Binding a WGR domain-containing protein with an antibody Fv

The target is a WGR domain-containing protein from Thiotrichaceae, possibly a single domain of it.

Target sequence: MIKIWINKKTRRHYTAHFQEDLLGDLILVQSWGSLDSGVGRIQKRLMQNKREGFLAVEAISRTRKKHKYTLINKEAKSGQ

Starting design: VH: EVQLVESGGGLIQPGGSLRLSCVVSGFTVSDRFVSWIRQAPGKGLEWVSVISPGGTTYYADSVKGRFTISRDSSQNTLYLQMNSLRAEDTAVYYCARLPYRSSAWGQGTLVTVSS VL: DIQMTQSPSPLSASVGDRVTITCQASQDIGDDLNWYQQKPGKAPKLLIHDASSLQAGVPSRFSGSGSGTDFTFTISSLQPEDIATYYCQQGDSNPTTFGGGTKVEIK

This is the structural model for those sequences.
Amino acid sequence: MIKIWINKKTRRHYTAHFQEDLLGDLILVQSWGSLDSGVGRIQKRLMQNKREGFLAVEAISRTRKKHKYTLINKEAKSGQ
Amino acid sequence: EVQLVESGGGLIQPGGSLRLSCVVSGFTVSDRFVSWIRQAPGKGLEWVSVISPGGTTYYADSVKGRFTISRDSSQNTLYLQMNSLRAEDTAVYYCARLPYRSSAWGQGTLVTVSS
Amino acid sequence: DIQMTQSPSPLSASVGDRVTITCQASQDIGDDLNWYQQKPGKAPKLLIHDASSLQAGVPSRFSGSGSGTDFTFTISSLQPEDIATYYCQQGDSNPTTFGGGTKVEIK
Repeated sequence: MIKIWINKKTRRHYTAHFQEDLLGDLILVQSWGSLDSGVGRIQKRLMQNKREGFLAVEAISRTRKKHKYTLINKEAKSGQ
Repeated sequence: EVQLVESGGGLIQPGGSLRLSCVVSGFTVSDRFVSWIRQAPGKGLEWVSVISPGGTTYYADSVKGRFTISRDSSQNTLYLQMNSLRAEDTAVYYCARLPYRSSAWGQGTLVTVSS
Repeated sequence: DIQMTQSPSPLSASVGDRVTITCQASQDIGDDLNWYQQKPGKAPKLLIHDASSLQAGVPSRFSGSGSGTDFTFTISSLQPEDIATYYCQQGDSNPTTFGGGTKVEIK
């Protein structure tokens, strides 16, 4: 699952996706920055389980929408 | 090599208190979710408590308000403070790294709560 | 909390028998089900993760299947060293929960 948000007015992006580490732990990977400069930040957060991961992404989605980001990719796993 | 070693179990009367310790090697205790799991004699496994990498704590309803999970990262040690102990708290207590798809368990420490 | 129901409990079988243990979750957990083996006086040992994936070093006579709410653990030919209690555990939701266990004995 990967979600990508863009704020066209400010020219910034925000991305959230999951990965597994070597122990099989679920990692929420978030990144953000400017579309123009290529400079950005990455944050990785260990999730206790899949359900907590999906709840975290839902919270991010609400915050991005509140800050006028538009989801440009919709590949969130249905059946959360 | 990952090891978790529990200690601090023993015989205690109802209403008493004990503190369990779990010394961790092979990983840093604050990098993972680390749990206490217990097993009453002849019974199945029951999750008791977990602490997140960020320090947030969670408890089973049966122990809320009586047990406190904590850690000391400088000693790489997990703790379980058990207060107001009851007969039904009698169990072998394991510390375990139980993240999403992996596990590492200690060998357990026995807590017996009896009058 | 998600209730995990194992059956049978206990189970008696002969060496060489096919052993089947079932686990039912009270709600859909996808494939987030693990199987543990516990021998007396020992900590549980993870055998199978994500319903069907064998841990490294686990003999191929052990297998698992299922998704959603119904899961099966199989020993294709019971060996004397397989005498133990087996637990399912769901990893989908907090808190993680375990089945009641199935003690496998030689009859």

All structures and binding effects here are computed estimates that only experiments could confirm.

The first step swaps a residue in CDR-L1, VL p.Asp31Glu (numbering is sequential along each chain). Set against the starting design, our template, the variant is predicted to be an equivalent binder. Glutamate keeps the negative charge and adds a methylene. Neither design has a reliable placement on the target, so we cannot assign contacts, and the template stays.

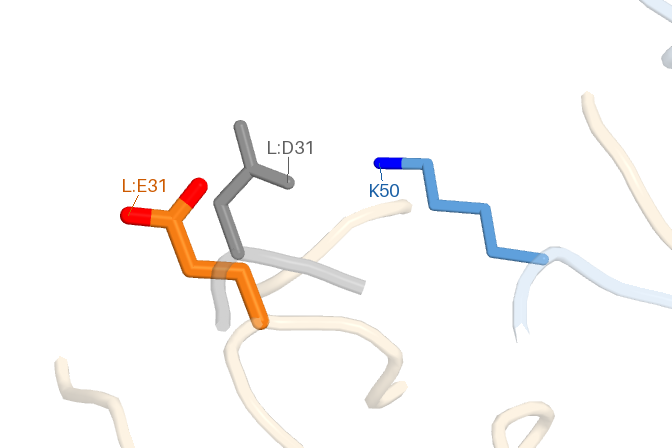
VL p.Asp31Glu beside target Lys50, with the old side chain gray, the new one orange and target residues blue. Each close-up shows one of several predicted models, with close polar atoms joined by dashes; the discussion ignores those that don't recur across predictions.

The second step combines VH p.Arg32Trp, p.Tyr100Asp and p.Ser102Trp with VL p.Asn94His. The interface is likely worse than the template's. Two large indole rings enter the heavy-chain loops, a positive charge leaves and a negative one arrives. With no trustworthy pose before or after, the loss has no structural explanation, and the set is dropped.

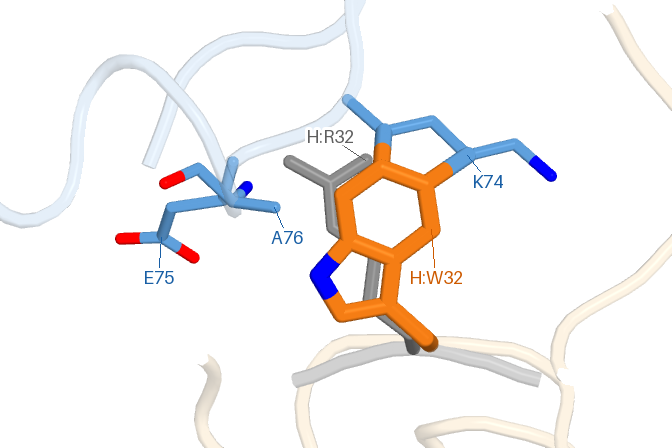
VH p.Arg32Trp near target Lys74, Glu75 and Ala76, with the old binder laid onto the new pose.

Next comes VH p.Tyr100Phe, in CDR-H3. This variant is expected to bind no differently from the template. Removing the hydroxyl while keeping the ring leaves the pose unsettled, which suggests that the hydroxyl alone is not the obstacle. Tyrosine stays.

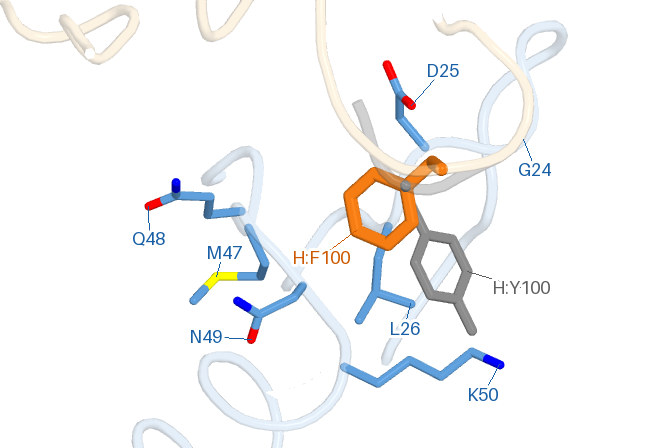
VH p.Tyr100Phe with target Gly24 to Leu26 and Met47 to Lys50.

Step four makes VH p.Phe33Leu and p.Arg97Gly along with VL p.Ser93Glu and p.Asn94Pro, and the computed call is worse. Glycine tends to loosen a loop and proline to constrain one, so both CDR3 loops may change shape. The placement remains uncertain, no single swap can be blamed, and none is kept.

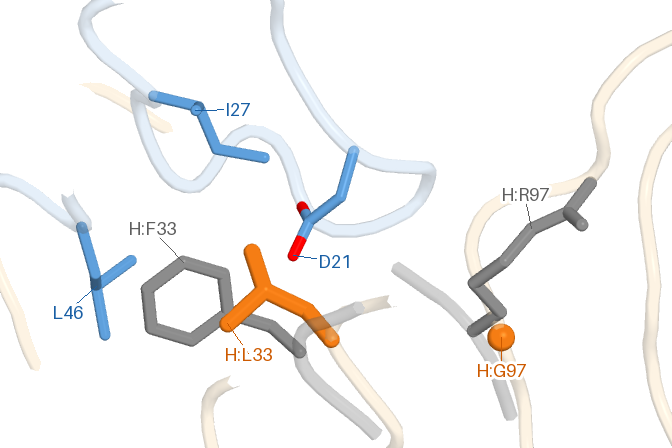
VH p.Phe33Leu and p.Arg97Gly near target Asp21, Ile27 and Leu46, with the old binder laid onto the new pose.

With VH p.Phe33Met alone, the binder is predicted to hold the target less firmly. Methionine is still hydrophobic, but it is flexible where phenylalanine is flat and rigid. There are no dependable contacts to consult, although both replacements so far are consistent with a preference for the ring at this CDR-H1 position. We keep phenylalanine.

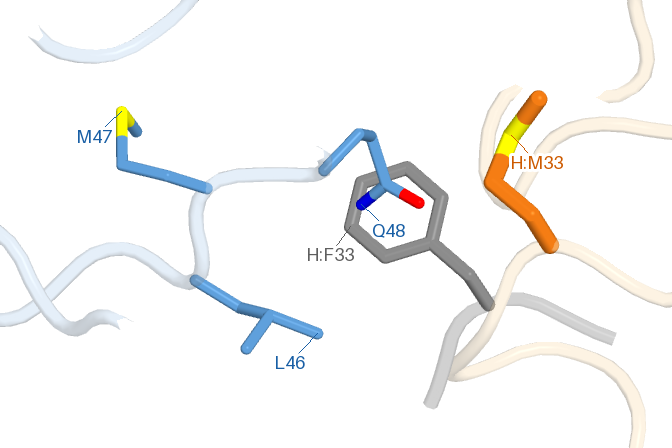
VH p.Phe33Met beside target Leu46, Met47 and Gln48.

Step six joins VH p.Asp31Lys and p.Arg97Leu to VL p.Gly91Asp and p.Asp92Ala. Relative to the template, this is a weaker binder in the model. Every swap alters a charge, but without a settled pose we cannot tell which matters. The starting design remains the template.

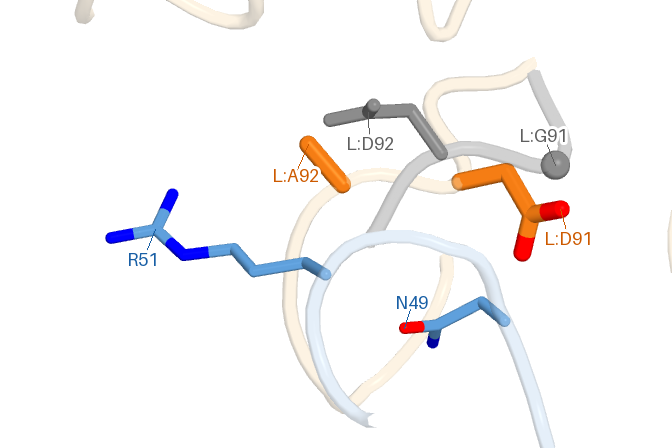
VL p.Asp92Ala and p.Gly91Asp beside target Asn49 and Arg51.

Step seven pairs VH p.Tyr100Leu with VL p.Gly91Asn. The predicted interface is far better than the template's, and a credible pose now appears. VH Leu100 rests against target Gly24, Asp25 and Asn49, and its backbone forms a hydrogen bond to Asp25. VL Asn91, in CDR-L3, only grazes target Gln48 and Asn49.

Leucine may fit where the larger rings of tyrosine and phenylalanine do not, letting CDR-H3 approach the target strand that carries Asp25. Neither swap is tested alone, however, so the credit belongs to the pair. Both enter the template.

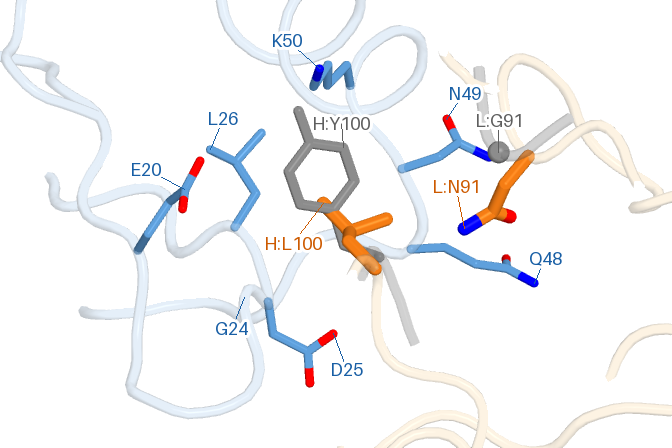
VH p.Tyr100Leu and VL p.Gly91Asn with target Glu20, Gly24 to Leu26 and Gln48 to Lys50.

The following step is VL p.Asp50Ser, in CDR-L2. Its predicted binding is about the same as the template's. The aspartate makes only glancing contact with target Lys50, and serine makes no lasting contact at all. Opposite charges this loosely associated probably contribute little, and the template is unchanged.

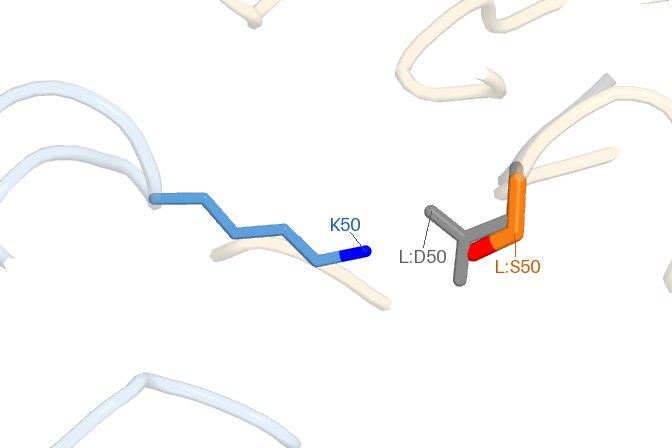
VL p.Asp50Ser beside target Lys50.

For VL p.Asn94Trp, in CDR-L3, the computed call is far worse. The asparagine hydrogen-bonds to target Gln48, Asn49 and Glu52, where a loop runs into a helix. With tryptophan, the binder no longer has a reliable pose. A bulky, mostly nonpolar ring plausibly cannot fit against this polar surface, so asparagine stays.

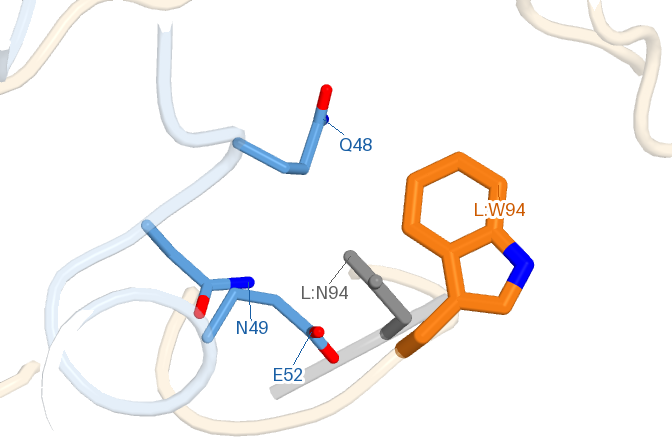
VL p.Asn94Trp with target Gln48, Asn49 and Glu52.

With VH p.Pro99Asn, the binder is expected to hold the target more firmly. Proline at this CDR-H3 position lies against target Leu23. Asparagine keeps that contact, also touches Asp25 and forms a hydrogen bond to it. An amide can donate to a carboxylate, whereas proline has no donor to offer, which may explain the gain.

There are apparent costs nearby: VH Arg101 loses a backbone hydrogen bond with target Leu23 and comes close to the like charge of target Lys50. The balance is still favorable, and Asn99 joins the template.

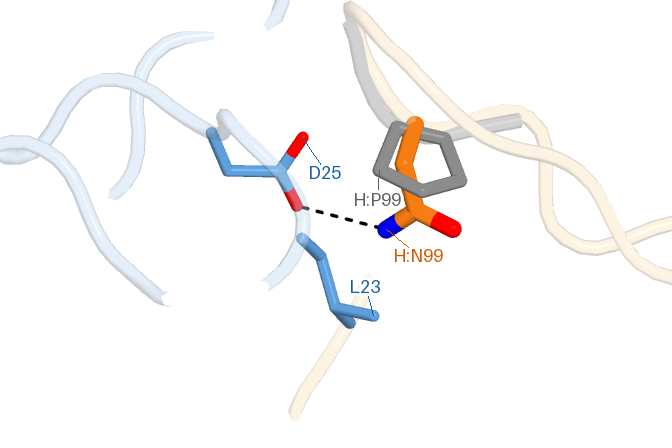
VH p.Pro99Asn beside target Leu23 and Asp25.

Step eleven combines VH p.Gly54Asp with VL p.Gly30Ser, p.Asp32Ser and p.Pro95Lys. Against the template, the variant is a stronger predicted binder. VH position 54 and VL positions 30 and 95 have no persistent target contact before or after. VL Asp32 gives up its packing and salt bridge with target Lys50, which serine merely brushes.

Meanwhile the contacts of CDR-L3 rearrange. VL Asp92 now packs against target Arg51. VL Ser93 trades a hydrogen bond to Arg51 for one from its backbone to Asn49, and VL Asn94 trades side-chain bonds to Gln48 and Asn49 for a backbone bond to Gln48. Perhaps the loop seats better once its neighbor Pro95 is replaced, but the contacts do not clearly explain the gain or single out a swap. All four are carried forward.

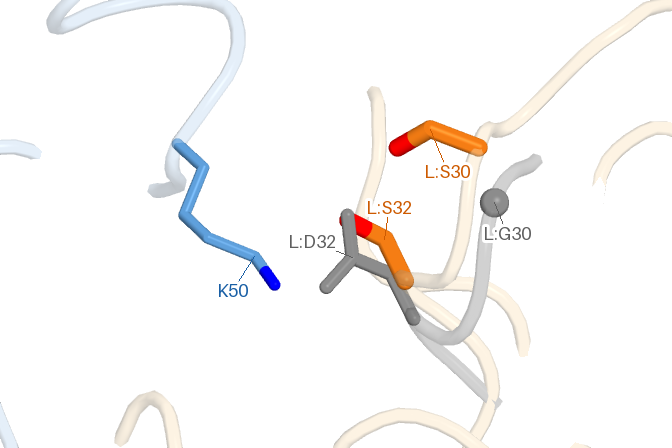
VL p.Asp32Ser and p.Gly30Ser near target Lys50.

Step twelve makes VH p.Arg101Asn with VL p.Asp92Tyr, p.Ser93Arg and p.Asn94Glu. The interface is likely far worse than the template's. At VH 101, asparagine avoids the nearby charge of target Lys50 and still touches Gly24, but the salt bridge to Glu20 becomes an ordinary hydrogen bond. VL Tyr92 keeps packing on target Arg51 and gains a backbone bond to Asn49, yet cannot replace the aspartate's salt bridge to Arg51.

VL Arg93 loses serine's backbone bond to Asn49 and sets a positive charge against Arg51. VL Glu94 retains the Gln48 contacts but brings a negative charge near target Glu52. Lost attraction and added repulsion together offer a plausible explanation, though we cannot apportion it. The set is discarded.

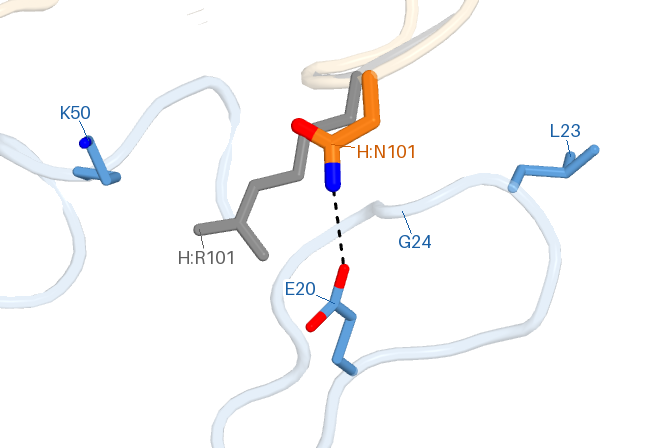
VH p.Arg101Asn with target Glu20, Leu23, Gly24 and Lys50.

We turn to VH p.Ser52Gly, in CDR-H2. In predicted binding, this variant is much like the template. Neither residue contacts the target consistently. VH Phe33 loses its packing on target Met47, apparently at little cost, and serine is retained.

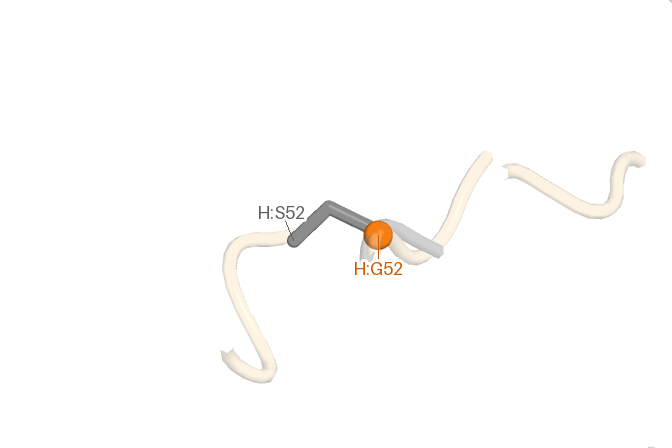
VH p.Ser52Gly, with no target residue close enough to be drawn.

Step fourteen restores an earlier residue, VH p.Asn99Pro, and the computed call is worse. Proline packs on target Gly24 and Asp25 but lacks asparagine's contact with Leu23 and its hydrogen bond to Asp25. VH Leu100 also loses its backbone bond to Asp25, and VH Arg101 its packing on Gly24.

New hydrogen bonds, from VH Arg97 and Leu100 to the backbone of target Leu23 and Gly24 respectively, seem not to compensate. Asparagine has now outperformed proline in two backgrounds, which supports the value of bonding to Asp25. It stays.

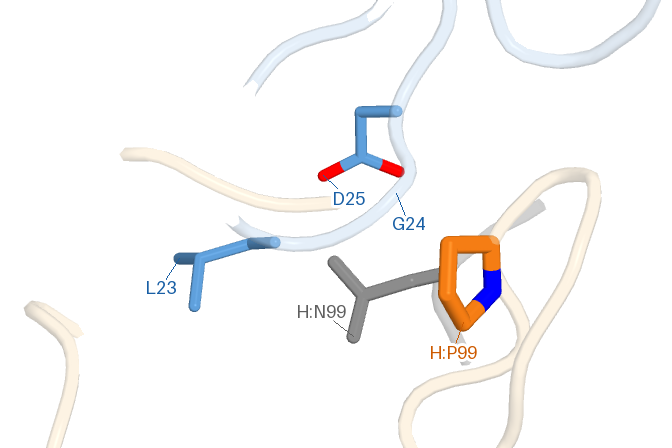
VH p.Asn99Pro beside target Leu23, Gly24 and Asp25.

With VH p.Leu100Ile and p.Ser102Ile, the binder is predicted to hold the target far less firmly. Leu100 has a backbone bond to target Asp25 and packs on Asn49 and Lys50, whereas Ile100 lacks that bond and lies against Leu26 and Asn49. Ser102 hydrogen-bonds to the backbone of target Leu23, while Ile102 makes no stable contact.

VH Asn99 loses its Leu23 packing and Asp25 bond, bonding instead to the Leu26 backbone. VH Arg97 gains a salt bridge to Asp25 and a bond to the Leu23 backbone, to no net benefit. Isoleucine branches close to the main chain and has no hydroxyl, so either swap could unseat CDR-H3. Neither is kept.

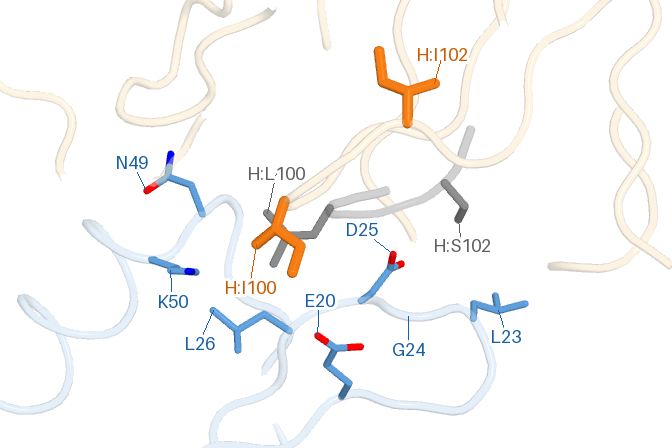
VH p.Leu100Ile and p.Ser102Ile with target Glu20, Leu23 to Leu26, Asn49 and Lys50.

The best design overall is the template from step eleven, carrying VH p.Gly54Asp, p.Pro99Asn and p.Tyr100Leu with VL p.Gly30Ser, p.Asp32Ser, p.Gly91Asn and p.Pro95Lys. It is predicted to bind far better than the start, with moderate confidence in its interface.

Final design: VH: EVQLVESGGGLIQPGGSLRLSCVVSGFTVSDRFVSWIRQAPGKGLEWVSVISPDGTTYYADSVKGRFTISRDSSQNTLYLQMNSLRAEDTAVYYCARLNLRSSAWGQGTLVTVSS VL: DIQMTQSPSPLSASVGDRVTITCQASQDISDSLNWYQQKPGKAPKLLIHDASSLQAGVPSRFSGSGSGTDFTFTISSLQPEDIATYYCQQNDSNKTTFGGGTKVEIK

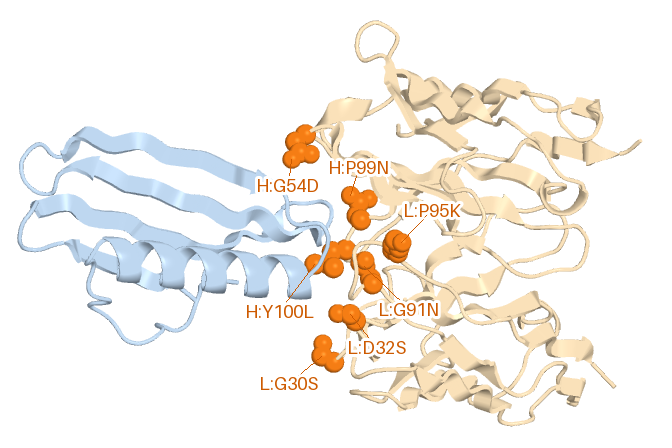
The whole final complex, target pale blue and binder pale orange, with side chains that differ from the start as orange spheres.

The predictions favor a binder that engages two stretches of this target. Along Glu20 to Asp25, they favor a hydrogen-bonding amide at VH 99, leucine at VH 100 with its backbone bonded to Asp25, and a small hydroxyl at VH 102 for the Leu23 backbone. Positive side chains complement the acids: VH Arg32 pairs with Asp21 and Asp25, and VH Arg101 with Glu20. Both VH Arg32 and Arg97 also pack on Leu23.

Along target Leu46 to Glu52, the model favors the ring of VH Phe33 on Leu46 to Gln48, and small polar residues at VL 93 and 94, whose backbones bond to Asn49 and Gln48. Aspartates meet the basic helix, VL Asp92 at Arg51 and VL Asp31 and Asp50 at Lys50, although individual Lys50 contacts appear dispensable. The predictions argue against proline at VH 99, methionine at VH 33 and tryptophan at VL 94. From combined swaps, they also caution against paired isoleucines at VH 100 and 102, and against trading salt bridges for like charges beside target Arg51 and Glu52.